# Designing a nanobody against a Solobacterium PTS EIIA type-4 domain-containing protein

The target is a PTS EIIA type-4 domain-containing protein from Solobacterium: MIPILIATHGGLAKAYFETAELLAGSITDVYTIGLYHEDSVDEFANSIEKIITDNEHLLIFVDILGGSPCISVAKNIKKGLDCECIVGINLPLFLEALTSRGSLQSARQLKEIILEFKDESILDLKKL

The starting nanobody, numbered sequentially along its chain, is: DVQLVESGGGLVQAGGSLRLSCAASGFTFGYYDEYWGRQAPGKGREWVSGIEEVAGGTAYASSVKGRFTISRDNAKNTLYLQMNNLKPEDTALYYCVKDWLDLDSDDDDLEFYEYWGQGTQVTVSS

Co-folded model of the target and the binder:
Amino acid sequence: MIPILIATHGGLAKAYFETAELLAGSITDVYTIGLYHEDSVDEFANSIEKIITDNEHLLIFVDILGGSPCISVAKNIKKGLDCECIVGINLPLFLEALTSRGSLQSARQLKEIILEFKDESILDLKKL
Amino acid sequence: DVQLVESGGGLVQAGGSLRLSCAASGFTFGYYDEYWGRQAPGKGREWVSGIEEVAGGTAYASSVKGRFTISRDNAKNTLYLQMNNLKPEDTALYYCVKDWLDLDSDDDDLEFYEYWGQGTQVTVSS
Repeated sequence: MIPILIATHGGLAKAYFETAELLAGSITDVYTIGLYHEDSVDEFANSIEKIITDNEHLLIFVDILGGSPCISVAKNIKKGLDCECIVGINLPLFLEALTSRGSLQSARQLKEIILEFKDESILDLKKL
Repeated sequence: DVQLVESGGGLVQAGGSLRLSCAASGFTFGYYDEYWGRQAPGKGREWVSGIEEVAGGTAYASSVKGRFTISRDNAKNTLYLQMNNLKPEDTALYYCVKDWLDLDSDDDDLEFYEYWGQGTQVTVSS
């Protein structure tokens, strides 16, 4: 099972996890971490590092390009830690990751499938 | 060509104020996380205060909250630490750190760099 980490500002990561459980039932091998205004960015990055080192083939979602979650993941990748990261998340993309991960062997394969899906995940309702 | 240069340290009486500066040069297009750290004699490094470029959020260690204020001047590419009501336990070498996600690279690979200043000494006498 390819593990997934959602790393965001505030409670957003936890909200994605709880909503996915509401819709799909119990899920495993999903981690969440949120950065709040009291938190040390160093401790946040260290927590992400531990999750990466504990989980082979980790796929990471972060909320905002250039935000501290994004930069914390980039820092760990530069150290040579093995993971894949998508900048940006929405509920259809996360649900697709949960559905597809069981038939795949690597986080890179999963990342590529999710990125091919991205244009189908945000639509203009009037043009359907 | 990338440099971080701290200034503004010195000797000050307890209860006094100092303003530290960290002038950055050689940085181009990209995203930055910036913070101040300090190291007291015989102690490990302590994270003091950080500022996140994208969200603009600021954070402080509990030991300095309410006394220290982090800010930056984008036109001068300079990070500041205003230190008020200084205490002898604030005595340390203060340094700035800049984590840079470089978007102006010709390389295919992720371009992340971490730069450290040399530090500026703050000494608070009782």

All structures and outcomes described here are model predictions, not experimental results.

## CDR2 and its neighbors at the target's H9 and S68

The first design carries E52->D/F112->Y. Binder E52, in CDR2, hydrogen-bonds to target H9 and S68 and lies against G67, while F112, in CDR3, rests on the target's helical A74, K75 and K78. The predicted interaction suffers, so the starting nanobody remains the reference, the best design so far. D52 keeps side-chain hydrogen bonds to H9 and S68 but loses the packing and the bond to the S68 backbone. Y112 adds target I71, and binder D99 loses its salt bridge to K75. Aspartate may be too short, though either mutation could be responsible.

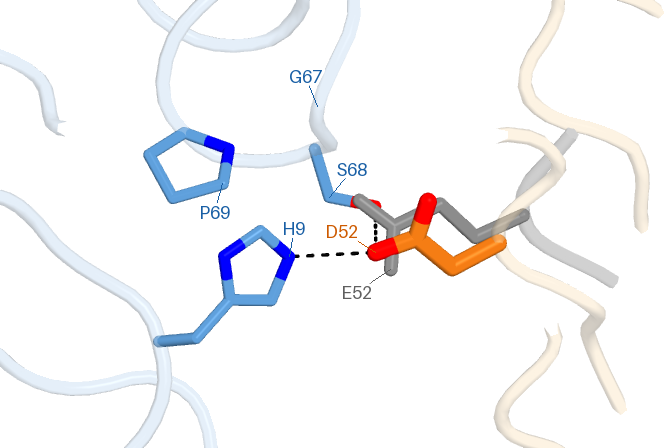
E52->D near target H9, G67 and S68, with the old side chain gray, the new one orange and target residues blue. In every panel, a dashed line is a polar contact in that particular model; the discussion ignores those that don't recur across predictions.

E52->M replaces the same hydrogen-bonding glutamate with a nonpolar side chain of similar length. Under this mutation, predicted affinity moves downward. M52 leaves H9 and S68 for target L35, H37 and V41. These new contacts apparently cannot repay the lost hydrogen bonds.

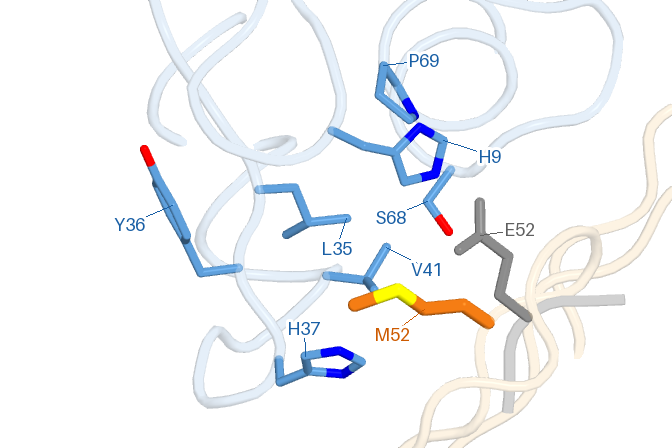
E52->M among target H9, L35, H37, V41 and S68.

Y31->P/D33->E/E52->Q/V54->L alters E52 and its neighbors. In CDR1, Y31 covers target L65 and G66, and D33 hydrogen-bonds to S68 and touches I71; in CDR2, V54 meets G66. The predicted verdict is strongly unfavorable. No reliable binding pose emerges, so the contacts cannot show which mutation does the damage.

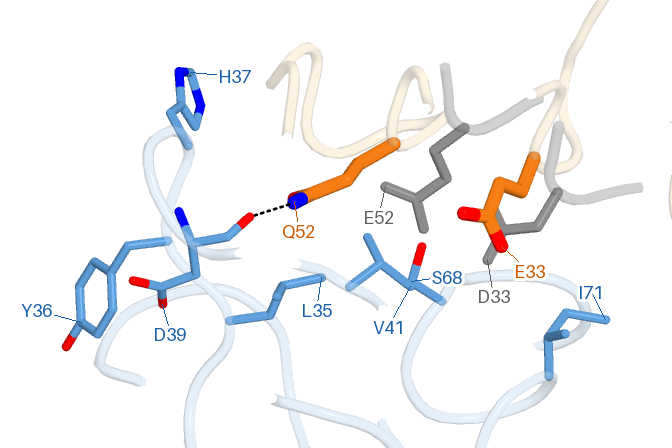
E52->Q and D33->E with target H37, V41, S68 and I71.

## The helical face around the target's V41, I71 and K75

D99->Y replaces the CDR3 aspartate that forms a salt bridge with target K75. Predicted binding comes out about equal to the reference, which is retained. Y99 hydrogen-bonds to target D42 and K75 and leans on I71, and binder Y35 gains contact with V41 and D42. However, the salt bridge is gone, and binder D33 and E52 lose packing around S68. Gains and losses seem to cancel.

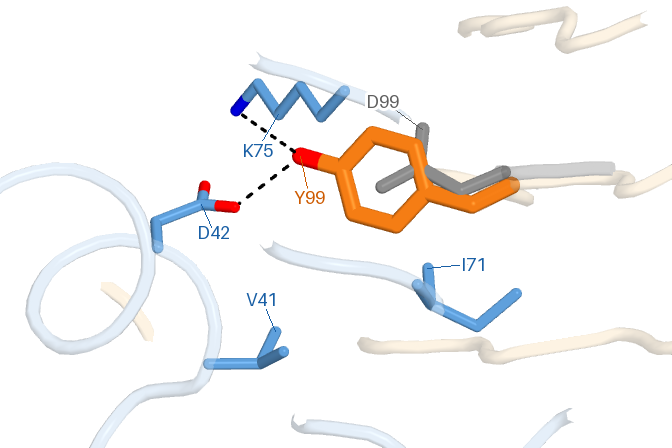
D99->Y beside target V41, D42, I71 and K75.

Next comes F29->S/D33->V/A59->G/F112->Y. Binder F29 has no lasting target contact, and A59 only grazes the target's H37 and D39. D33 sits at S68 and I71, and F112 along A74, K75 and K78. The combination makes for a better predicted binder and becomes the reference.

V33 gives up a hydrogen bond but nestles against target V41, S68 and I71, plausibly suiting this largely nonpolar patch better than a charge does. Beside G59, the backbones of binder T58 and Y60 now hydrogen-bond to target H37. Y112 adds I71, while S29 stays out of contact. D99 loses its salt bridge and E52 some packing. No single mutation can be credited.

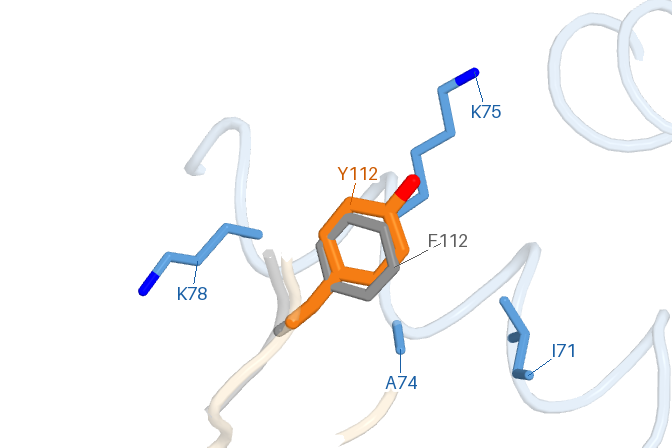
F112->Y against target I71, A74, K75 and K78.

D99->Y is now made in this background, where D99 merely brushes target I71. The outcome is a predicted gain in binding, and this design becomes the reference. Y99 contacts V41, D42 and I71 and hydrogen-bonds to D42 and K75. Binder Y35 again engages V41 and D42, although Y112 leaves I71. The likely difference is that the salt bridge and the E52 packing were already gone, so tyrosine costs less. A mutation's value depends on its background.

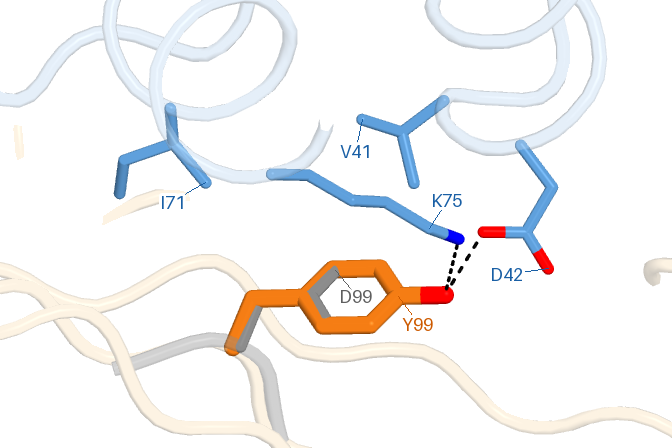
D99->Y with target V41, D42, I71 and K75.

Y32->N/E52->K/Y99->W/Y112->F touches all three CDRs. Y32 skims target G66 and I71, E52 bonds to H9 and S68, Y99 bridges D42 and K75, and Y112 lies along A74, K75 and K78. The modelled interaction suffers badly. K52 contacts only target L35, and W99 reaches A45 but makes neither of tyrosine's hydrogen bonds. N32 barely meets I71, while F112 picks it up. Losing the hydrogen bonds at both 52 and 99 is a plausible cause.

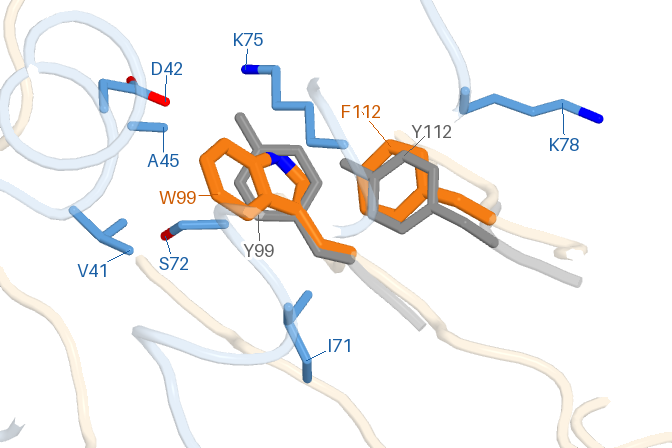
Y99->W and Y112->F near target D42, A45, I71, K75 and K78.

## The target's I64 to G67 loop

Y31->V/Y32->I/E52->Q/V54->G changes the binder residues around this loop. Y31 covers L65 and G66, Y32 lightly touches G66 and I71, V54 lies against I64, G66 and G67, and E52 holds H9 and S68. Predicted affinity moves sharply downward, and the model cannot place the binder with confidence. Smaller side chains may leave the loop uncovered, but the loss of glutamate could matter as much.

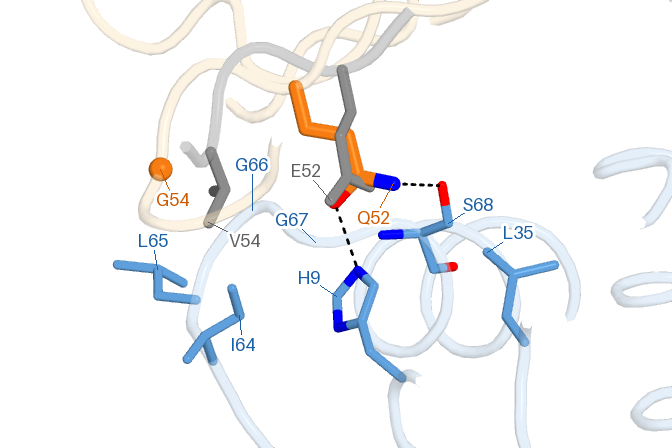
E52->Q and V54->G near target H9, I64, G66, G67 and S68.

## CDR3 along the target's I71 to K78 helix

E34->M/Y112->F pairs a CDR1 position that has no steady target contact with the tyrosine lying on target A74, K75 and K78. The predicted verdict is favorable, and both mutations enter the reference. F112 adds I71, and binder Y99 now also packs against K75. Phenylalanine may suit this surface of small nonpolar groups and lysine stems, where the tyrosine hydroxyl had no target partner. M34 still makes no steady contact, so any contribution from it is unexplained.

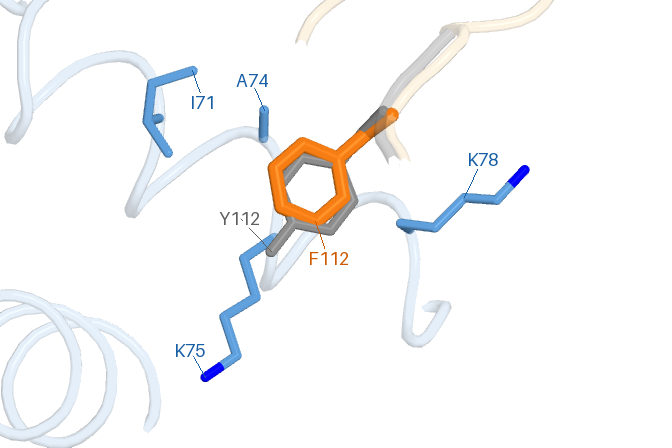
Y112->F along target I71, A74, K75 and K78.

Y99->L replaces the tyrosine that touches target V41 and I71 and hydrogen-bonds to D42 and K75. Binding is predicted to be weaker than for the reference. L99 keeps only V41 and I71, and binder F112 loses I71. A new salt bridge from binder E114 to K75 does not compensate. The position seems to need a polar tip as well as a nonpolar body.

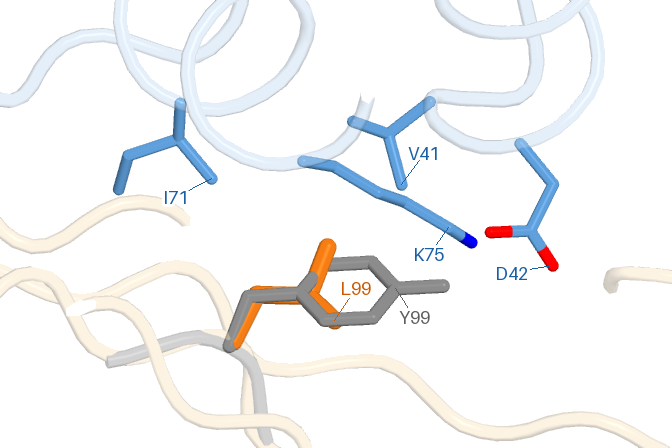
Y99->L among target V41, D42, I71 and K75.

Y31->W/Y99->D/L110->M/F112->I alters that same tyrosine, along with Y31 on target L65 and G66, L110 on A74 and I77, and F112 on the stretch from I71 to K78. It makes for a much worse predicted binder. W31, M110 and I112 keep their predecessors' partners, and both D99 and binder E114 form salt bridges with K75. But position 99 loses V41 and D42, and the packing of binder V33 and Y35 in that area recedes. This may explain the drop, although a retained contact need not fit equally well.

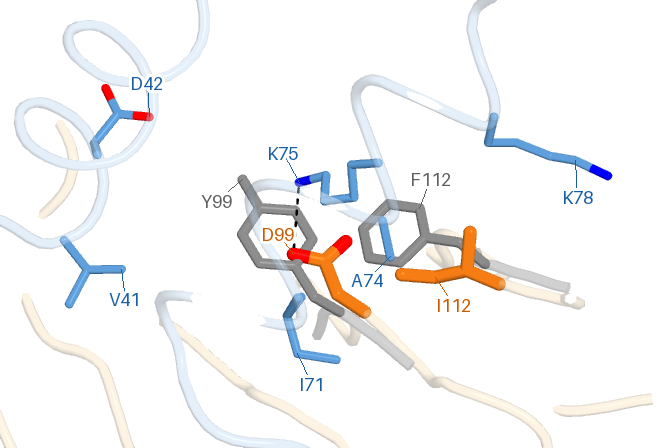
F112->I and Y99->D with target V41, D42, I71, K75 and K78.

## The interface from the target's G66 across to K78

V54->I/E114->Y changes the valine lying on target I64, G66 and G67 and a CDR3 glutamate that only grazes K75. The outcome is a predicted loss of binding. I54 loses G67, and Y114 finds no steady partner. Isoleucine may fit the loop less closely, or the negative charge near K75 may have helped; this pair cannot separate the two.

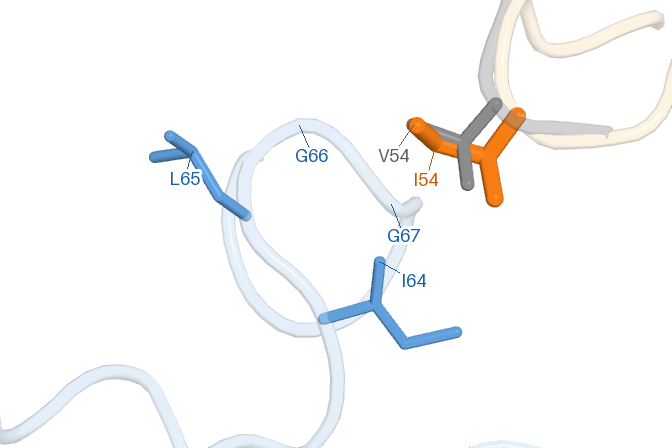
V54->I beside target I64, L65, G66 and G67.

V33->K replaces the valine seated among target V41, S68 and I71. The predicted interaction suffers severely, and no dependable pose is found. A long, charged side chain probably cannot be accommodated in this snug, largely nonpolar spot.

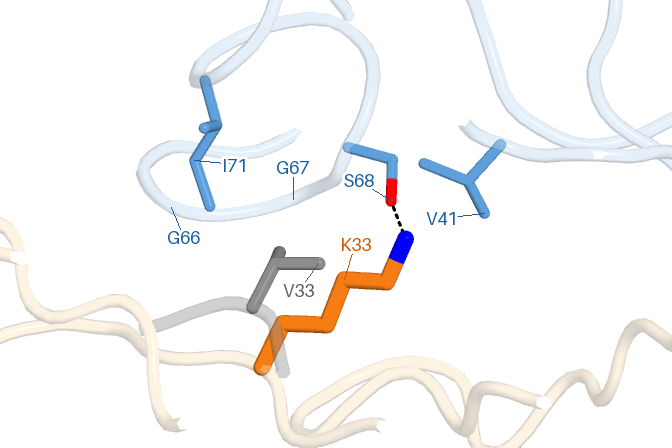
V33->K near target V41, G67, S68 and I71.

V33->T/E53->G/G59->A/Y99->D changes that valine and the tyrosine bridging target D42 and K75. It also alters E53, which has no stable contact, and G59, which skims target H37. Expected affinity falls steeply, and the binder's placement becomes uncertain. V33 and Y99 share the V41 and I71 patch, so making both more polar could be costly, but the CDR2 mutations may contribute.

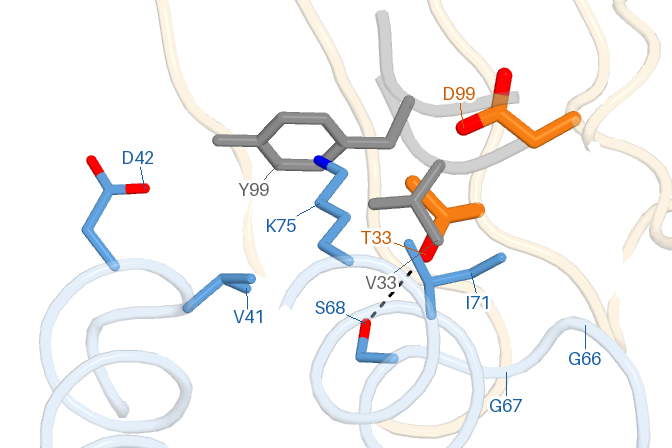
V33->T and Y99->D with target V41, D42, S68, I71 and K75.

T58->R/F112->K affects a CDR2 residue whose backbone bonds to target H37, and the ring covering I71, A74, K75 and K78. The predicted verdict is heavily unfavorable. R58 preserves the backbone bond, but K112 has no steady target contact. Binder L110 trades A74 for K78, and new contacts from binder Y113 and E114 do not rescue the design. Losing the ring and placing a positive charge near the target's lysines is the likelier cause, though it is not isolated.

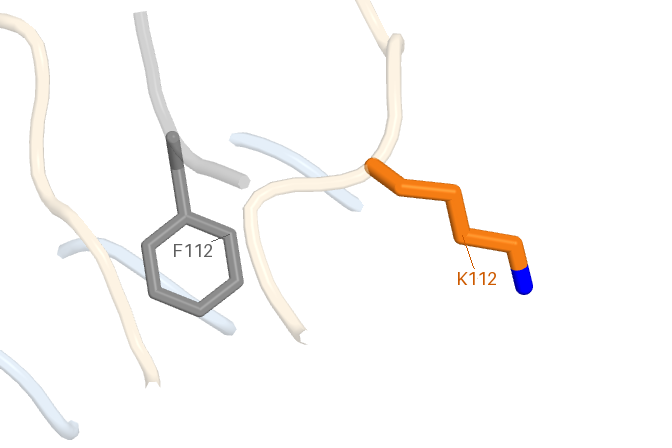
F112->K, with the old binder laid onto the new pose and no target residue close enough to draw.

E52->N puts a shorter, neutral amide in place of the glutamate bonded to target H9 and S68. Modelled binding comes out weaker than for the reference. N52 loses both partners and bonds to the backbone of target G66 instead. Together with the other replacements at 52, this suggests that both glutamate's reach and its carboxylate matter.

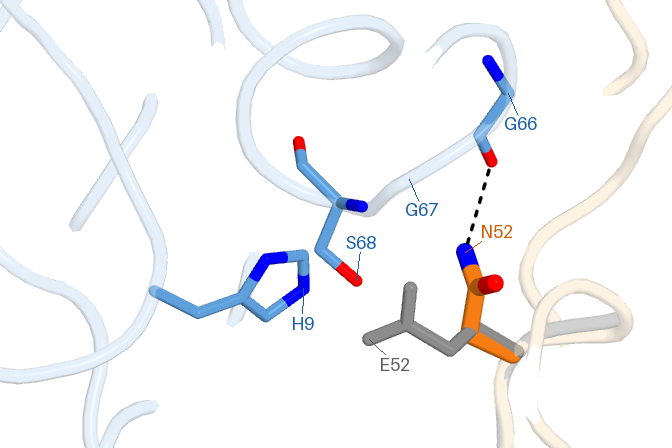
E52->N near target H9, G66, G67 and S68.

V33->S/E114->Y changes the valine against target V41, S68 and I71 and the glutamate at the edge of K75. It makes for a far worse predicted binder, with no trustworthy pose. E114->Y also accompanied V54->I, where the loss was smaller and the pose survived. That points tentatively to serine, which offers little nonpolar surface to the patch.

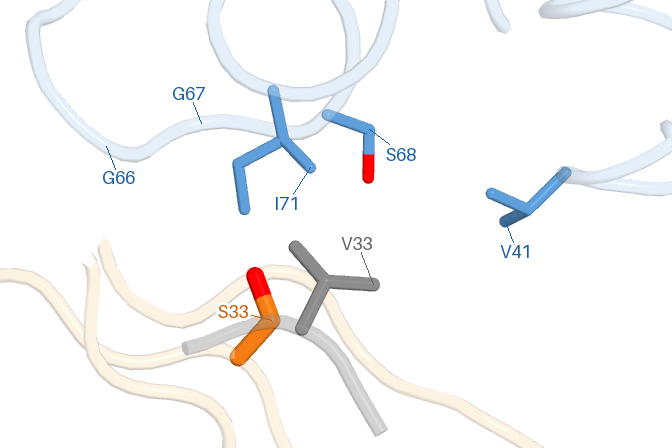
V33->S near target V41, G67, S68 and I71.

## The whole interface

The best design overall is the reference established by E34->M/Y112->F: DVQLVESGGGLVQAGGSLRLSCAASGFTSGYYVMYWGRQAPGKGREWVSGIEEVAGGTGYASSVKGRFTISRDNAKNTLYLQMNNLKPEDTALYYCVKYWLDLDSDDDDLEFYEYWGQGTQVTVSS

It differs from the start by F29->S/D33->V/E34->M/A59->G/D99->Y, with F112 restored. It is predicted to bind far better than the start, and its interface is modelled with confidence.

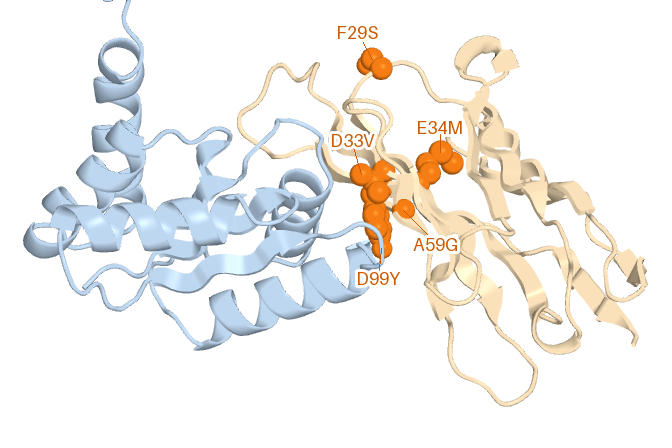
The final complex, with the target pale blue, the binder pale orange and side chains that differ from the start as orange spheres.

The predictions favor glutamate at binder position 52, long enough to hydrogen-bond with target H9 and with both the side chain and backbone of S68. They favor a compact, nonpolar valine at 33, against target V41 and I71. Alongside that valine they favor tyrosine at 99, whose ring covers the same patch while it hydrogen-bonds to D42 and K75, supported by binder Y35. At 112 they favor an aromatic ring, probably phenylalanine, along the target's I71 to K78 helix.

Around this core, binder Y31 and V54 cover the target's I64 to G67 loop, L101 meets I71, and L110 meets A74 and I77. Framework W47 lies along target E38 to S40, and the backbones of binder T58 and Y60 hold H37. None of these contacts is tested in isolation.

The predictions argue against replacing E52, putting lysine at 33, or trading Y99 for a purely nonpolar side chain. Less directly, they discourage small polar residues at 33 and a positive charge at 112. A salt bridge to target K75 appears to be a poor substitute for close packing and well-placed hydrogen bonds.